Researcher: How can a nanobody grip a surface of strands and loops where greasy side chains lie among polar and charged ones? The target is the ATP synthase epsilon chain from Lactobacillales.

Target sequence: MADNSNTLTVNIVTPDGLVYDHHATMVIVRSVDGDLGIMANHEPIVTPLQIGEVHVRRIDNPGHEDLIAVNGGFMEVSDNVASIVADSAERERDIDLSRAQAARDRAEKEIQAAQSQHDSDELQRAQIALQRAINRINVKNGR

Starting nanobody: EVQLVESGGGLVQAGGSLRLSCVASGITYDLGVMAWYRQPPGNERDWVATIVRRITKYADSVKGRFTVSRDNAKNTLYLQMNSLEPEDTATYYCWDIKRDIWGQGTLVTVSS

Predicted structure:
Amino acid sequence: MADNSNTLTVNIVTPDGLVYDHHATMVIVRSVDGDLGIMANHEPIVTPLQIGEVHVRRIDNPGHEDLIAVNGGFMEVSDNVASIVADSAERERDIDLSRAQAARDRAEKEIQAAQSQHDSDELQRAQIALQRAINRINVKNGR
Amino acid sequence: EVQLVESGGGLVQAGGSLRLSCVASGITYDLGVMAWYRQPPGNERDWVATIVRRITKYADSVKGRFTVSRDNAKNTLYLQMNSLEPEDTATYYCWDIKRDIWGQGTLVTVSS
């Protein structure tokens, strides 16, 4: 019986609430040190996440991966629970591609403006906004 | 039946401190995924803070002034509020995100 001993719970939470909560065999995240795959019985870890894709292989839907755009945050793993606390996150099916493309275009203009004004704080903020928009576009288009 | 009960609200002068409690009634309760929200008079509920296991996140308006903590042995979630401002006046709610259960709220009034 390979029930909970091979089962990971994956939840993703933002300030707006619960984005994802499923039982899984594996979750793959983009940690600051590279891609990290978590399965049941992984030793405890807390790691910051880059802006990137989260891939989840659900127990109840083998052969399929759920894709979630996660735009910064942390992951904590212990006791067969992988919890992600993100600044924002959206499942692939919930992403509005037109809105994400508009956000990318807007961030690109803000980068140009910040560079012209030598505003390093605005430049950094605009670059992060661009990364988040591209992440959403990549999740929606490439998967 | 599980209920969340907030307490610790009251009237406090600007610059003061309060500690709110949110107690899950009856039994040992997993407070692993919880939040604090507040509703200023006549306005929508605003996010204050989220705690997910060992990770806490705060709204910018309260960061550095408010601290969330948890005592699982007492089934209690806390919100320590320091350096209170009149804009912090609101009814404060705790929220069990996974069960989608809200408490009844506790009123905090910050006078100038």

Modeller: All the structures and outcomes here are computed, with no experimental check. Numbering runs sequentially along each chain, without an antibody scheme. The starting nanobody, our first parent sequence, has no reliably predicted position on the target.

Researcher: Does changing the binder's tyrosine 29 to phenylalanine in CDR1 and lysine 98 to leucine in CDR3 reduce binding?

Modeller: Neither original residue has known contacts. Yes, predicted binding falls. The variant sheds a hydroxyl and a charge but remains unplaced, so contacts cannot explain why.

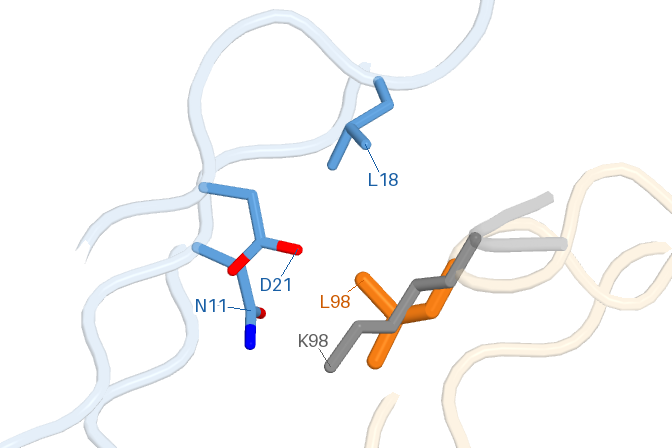
Lysine 98 to leucine with target Asn11, Leu18 and Asp21, showing the old side chain in gray, the new in orange and target residues in blue. The close-ups each come from a single predicted structure, whose polar contacts are dashed; only those that persist from model to model count as bonds in the text.

Researcher: After arginine 53 to glutamate in CDR2 and lysine 98 to tyrosine, both without established partners, how well does it bind?

Modeller: Probably less well than before. One positive charge is reversed and another removed, but no trustworthy interface emerges to interpret.

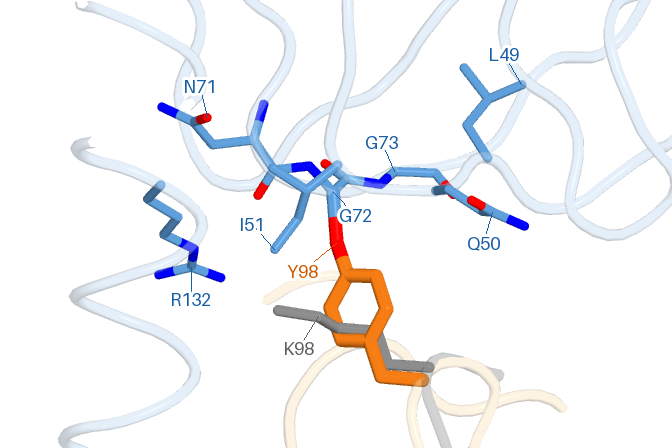
Lysine 98 to tyrosine, with the old binder laid onto the new pose, and target Leu49, Gln50, Ile51 and Arg132.

Researcher: Do isoleucine 97 to tryptophan and lysine 98 to arginine, also lacking known contacts, give the target a stronger partner?

Modeller: No, a weaker one is predicted. CDR3 gains bulk and keeps its charge, yet the nanobody's placement stays uncertain.

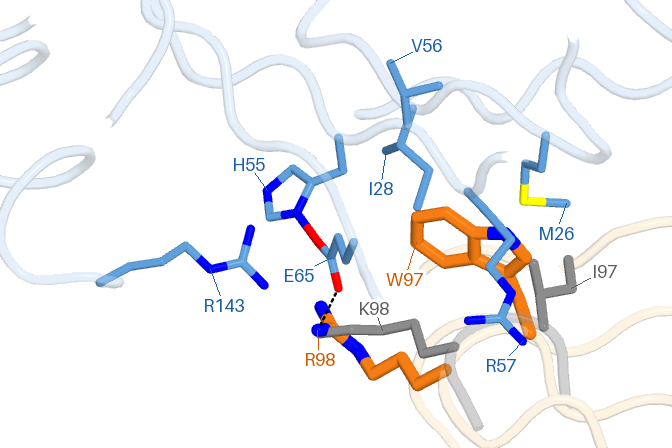
Isoleucine 97 to tryptophan and lysine 98 to arginine, with the old binder laid onto the new pose, and target Met26, Ile28, His55 and Glu65.

Researcher: Do valine 33 to aspartate in CDR1 and arginine 54 to tyrosine in CDR2 reduce binding?

Modeller: Their contacts in the parent are likewise unknown. Yes, the prediction is weaker. This more negative variant finds no convincing fit either, so the starting sequence remains the parent.

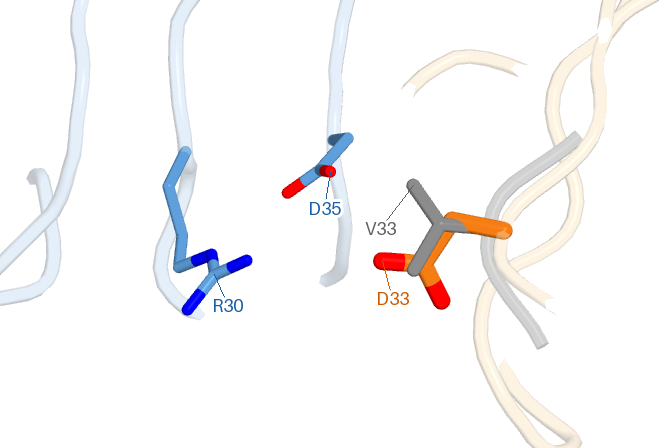
Valine 33 to aspartate, with the old binder laid onto the new pose, and target Arg30 and Asp35.

Researcher: Neither Val33 nor Lys57 in CDR2 has a defined partner. After valine 33 to tyrosine and lysine 57 to arginine, how well does it bind?

Modeller: Probably far better than before, and this becomes the parent sequence. A credible complex appears. Tyr33 rests against the target's Asn11 and hydrogen-bonds to it and Ser83. Arg57 lies against target Phe74 and forms a salt bridge with Asp87. Tyrosine offers reach and a hydroxyl that valine lacks, while arginine's flat, charged tip plausibly suits an aromatic ring near an acid. The mutations arrive together, so they share the credit.

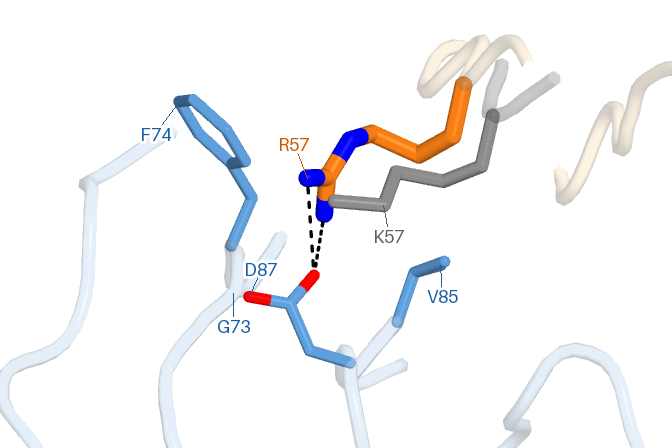
Lysine 57 to arginine with target Gly73, Phe74, Val85 and Asp87.

Researcher: Do arginine 53 to valine and arginine 57 to methionine give the target a stronger partner?

Modeller: Arg57 has the contacts just described. Arg53 leans on target Glu76 and Val81, forms a salt bridge with Glu76, and hydrogen-bonds to Ser78's side chain and backbone. The variant is predicted to be a far weaker partner, with no dependable placement. Neither replacement can form a salt bridge, which may explain it, though their effects cannot be separated.

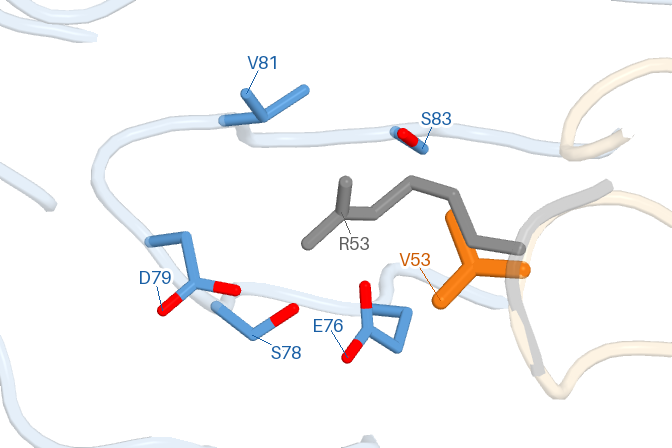
Arginine 53 to valine with target Glu76, Ser78, Asp79, Val81 and Ser83.

Researcher: Ile55 in CDR2 sits against the target's Phe74, Met75, Glu76 and Val85. Does isoleucine 55 to leucine reduce binding?

Modeller: No, it increases predicted binding, and Leu55 is carried forward. It touches the same residues, so contacts alone don't explain the gain. Leucine branches farther from the backbone and may settle more comfortably on this largely greasy patch.

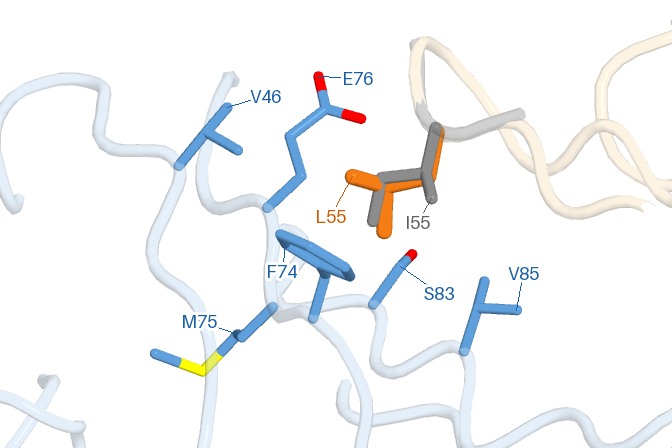
Isoleucine 55 to leucine with target Phe74, Met75, Glu76 and Val85.

Researcher: After leucine 55 to phenylalanine, on that same patch, how well does it bind?

Modeller: Probably far less well than before, and the arrangement becomes uncertain. Phenylalanine is also hydrophobic, so the likely trouble is the size and rigidity of its ring.

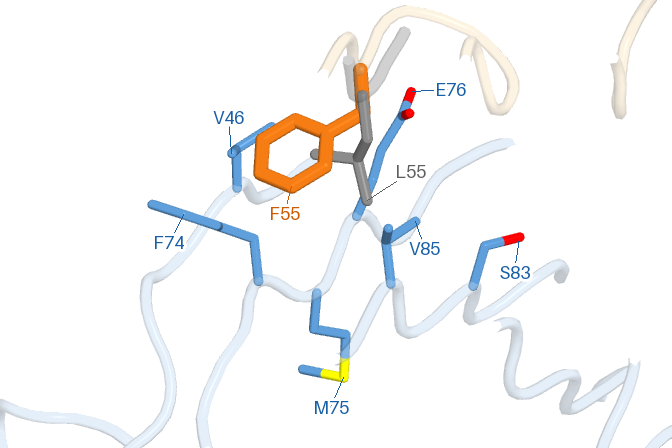
Leucine 55 to phenylalanine with target Phe74, Met75, Glu76 and Val85.

Researcher: Do tyrosine 33 to lysine and arginine 57 to tyrosine give the target a stronger partner?

Modeller: In the parent, Tyr33 touches and hydrogen-bonds to target Asn11, while Arg57 covers Phe74 and Val85 and pairs with Asp87. The prediction is a much weaker partner with no settled position. Lys33 lacks the ring and Tyr57 lacks the charge, and either loss could be responsible.

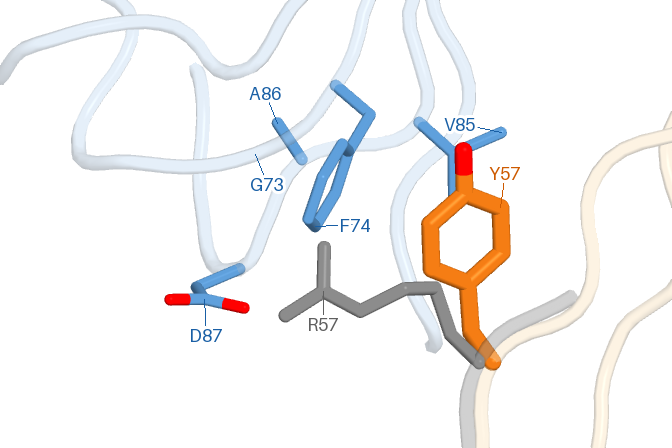
Arginine 57 to tyrosine, with the variant laid onto the earlier design's pose, and target Phe74, Val85 and Asp87.

Researcher: Do tyrosine 33 to tryptophan, at the target's Asn11, and leucine 55 to alanine, at its Phe74 patch, reduce binding?

Modeller: Yes, sharply in the prediction, leaving no reliable complex. Tryptophan is bulkier and has no hydroxyl, while alanine probably leaves a gap where leucine sat. Either or both could matter.

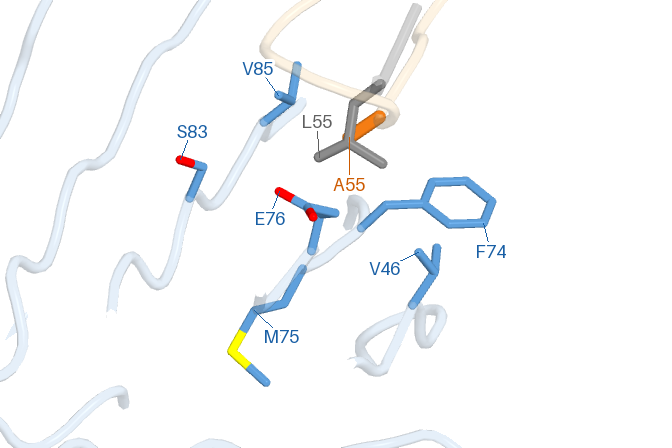
Leucine 55 to alanine with target Phe74, Met75, Glu76 and Val85.

Researcher: Ile97 nestles against the target's Val13, Gly17 and Leu18. After isoleucine 97 to asparagine, how well does it bind?

Modeller: Probably far less well than before, with the fit now in doubt. This single mutation puts a polar amide against a nonpolar surface, where it would likely give up water without finding hydrogen-bond partners in return.

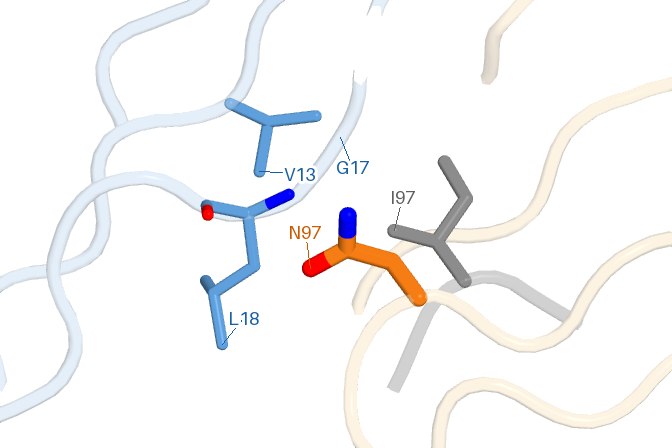
Isoleucine 97 to asparagine with target Val13, Gly17 and Leu18.

Researcher: Arg53 engages target Glu76, Ser78 and Val81, and Leu55 covers the Phe74 patch. Do arginine 53 to lysine and leucine 55 to tryptophan give a stronger partner?

Modeller: No, a far weaker one is expected, and it cannot be placed with confidence. Lysine keeps the charge but lacks arginine's broad fan of hydrogen-bond donors. However, phenylalanine alone is already damaging at 55, so the larger tryptophan could account for everything.

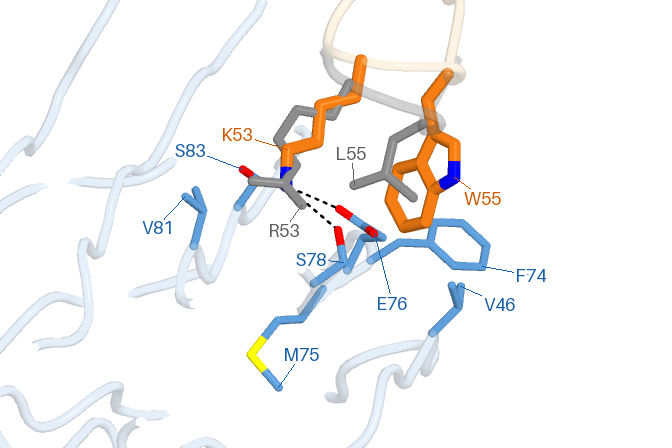
Arginine 53 to lysine and leucine 55 to tryptophan with target Phe74, Glu76, Ser78 and Val81.

Researcher: With those same parent contacts, do arginine 53 to tyrosine and leucine 55 to glutamate reduce binding?

Modeller: Yes, predicted binding drops steeply and no clear interface remains. Tyr53 cannot supply the salt bridge, and Glu55 would bring a negative charge onto a greasy patch beside the target's own Glu76. Both are plausible causes.

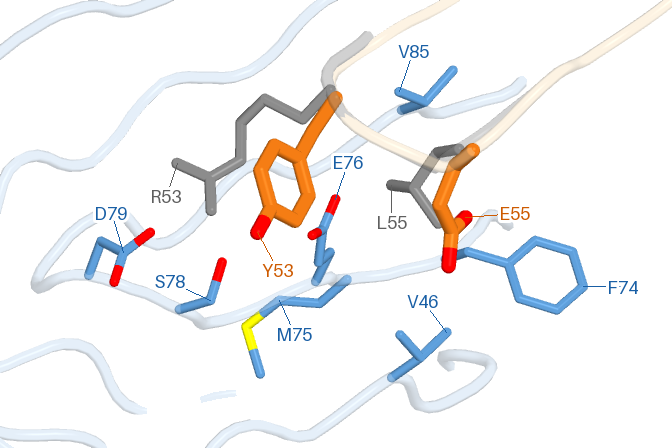
Arginine 53 to tyrosine and leucine 55 to glutamate, with the variant laid onto the earlier design's pose, and target Phe74, Glu76 and Ser78.

Researcher: After glycine 32 to asparagine in CDR1 and arginine 54 to serine, how well does it bind?

Modeller: Gly32 makes no lasting contact. Arg54 lies against target Glu76, with a salt bridge and a hydrogen bond from its own backbone. The variant probably binds better than before, and both mutations enter the parent sequence. Asn32 has no consistent partner either. Ser54 keeps the backbone bond and replaces the salt bridge with a hydrogen bond to Glu76, while Arg53 gains one to Glu76's backbone. A smaller neighbour may let Arg53 sit better, though this variant cannot separate the two mutations.

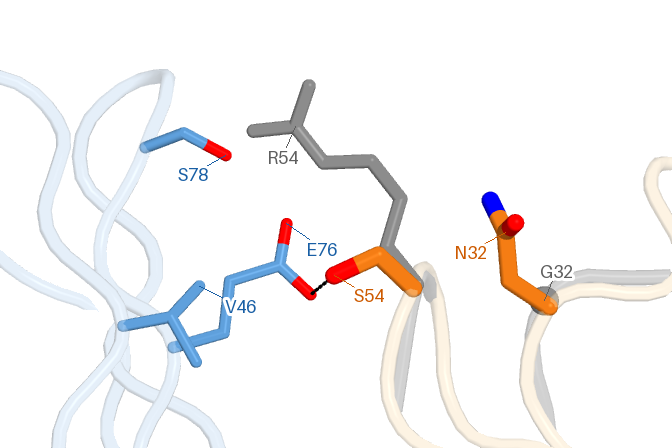
Arginine 54 to serine and glycine 32 to asparagine with target Val46, Glu76 and Ser78.

Researcher: Do arginine 53 to tyrosine and leucine 55 to isoleucine give the target a stronger partner?

Modeller: Arg53 now has its salt bridge to target Glu76 and hydrogen bonds to Ser78, Ser83 and the backbone of Glu76, Ser78 and Val81. Leu55 still covers its patch. The model predicts a far weaker partner with no secure placement. Ile55 supports a credible complex in an earlier parent, so losing Arg53's network is the likelier main cause, although it is not isolated.

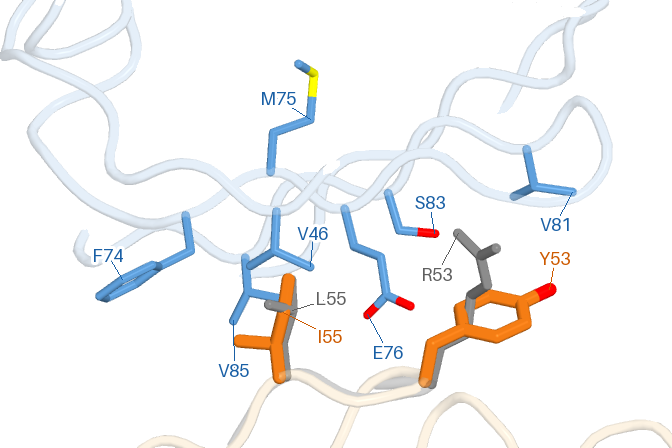
Arginine 53 to tyrosine and leucine 55 to isoleucine with target Phe74, Glu76, Val81 and Ser83.

Researcher: Ser54 hydrogen-bonds to target Glu76. Does serine 54 to arginine reduce binding?

Modeller: Yes, predicted binding falls, so serine stays. Arg54 keeps the backbone bond and regains its packing and salt bridge with Glu76, but Arg53 loses its bonds to the backbone of Glu76 and Val81. The adjacent arginines may compete around one glutamate. Since Asn32 is unchanged, this comparison supports serine itself, and shows that an extra salt bridge need not help.

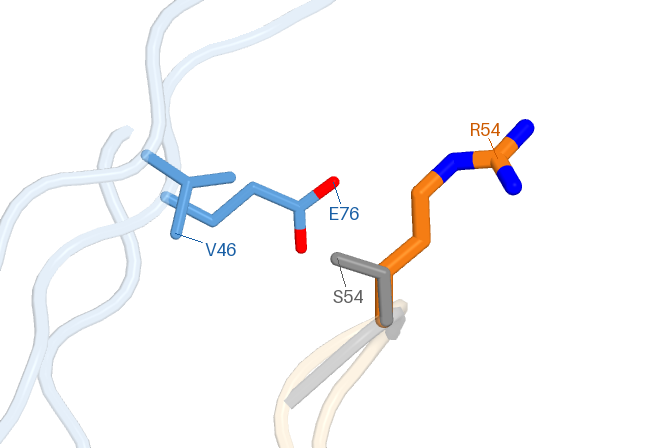
Serine 54 to arginine with target Val46 and Glu76.

Researcher: Which design is best overall, and what does this target want?

Modeller: The best carries Asn32, Tyr33, Ser54, Leu55 and Arg57. It has a confident interface and is predicted to bind far better than the start.

Final nanobody: EVQLVESGGGLVQAGGSLRLSCVASGITYDLNYMAWYRQPPGNERDWVATIVRSLTRYADSVKGRFTVSRDNAKNTLYLQMNSLEPEDTATYYCWDIKRDIWGQGTLVTVSS

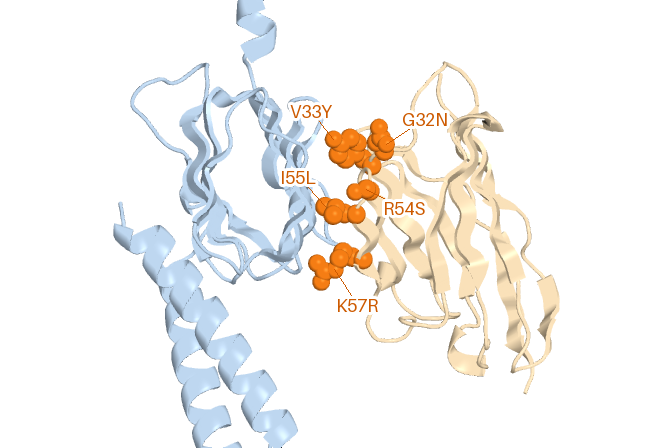
The whole final complex, with the target pale blue, the binder pale orange and side chains that differ from the start as orange spheres.

Modeller: The predictions favor a CDR2 with arginine at 53 for the target's Glu76 and nearby backbone, a small serine at 54, leucine at 55 on the Phe74 and Val85 patch, and arginine at 57 reaching Asp87. They also favor tyrosine at 33 against target Asn11 and a hydrophobic isoleucine at 97 against Val13, Gly17 and Leu18. The evidence is most direct for 54, 55 and 97, each changed alone; Asn32's contribution is unknown.

The binder's Tyr37 and Trp47 also meet target Pro15, Val52 touches Val13 and Val85, Trp95 lies on Asp16 and Gly17, and Lys98 pairs with Asp21, though no variant isolates their value. The predictions argue against an aromatic ring at 55, a polar amide at 97, a second arginine at 54 and, less directly, giving up Tyr33, Arg53 or Arg57.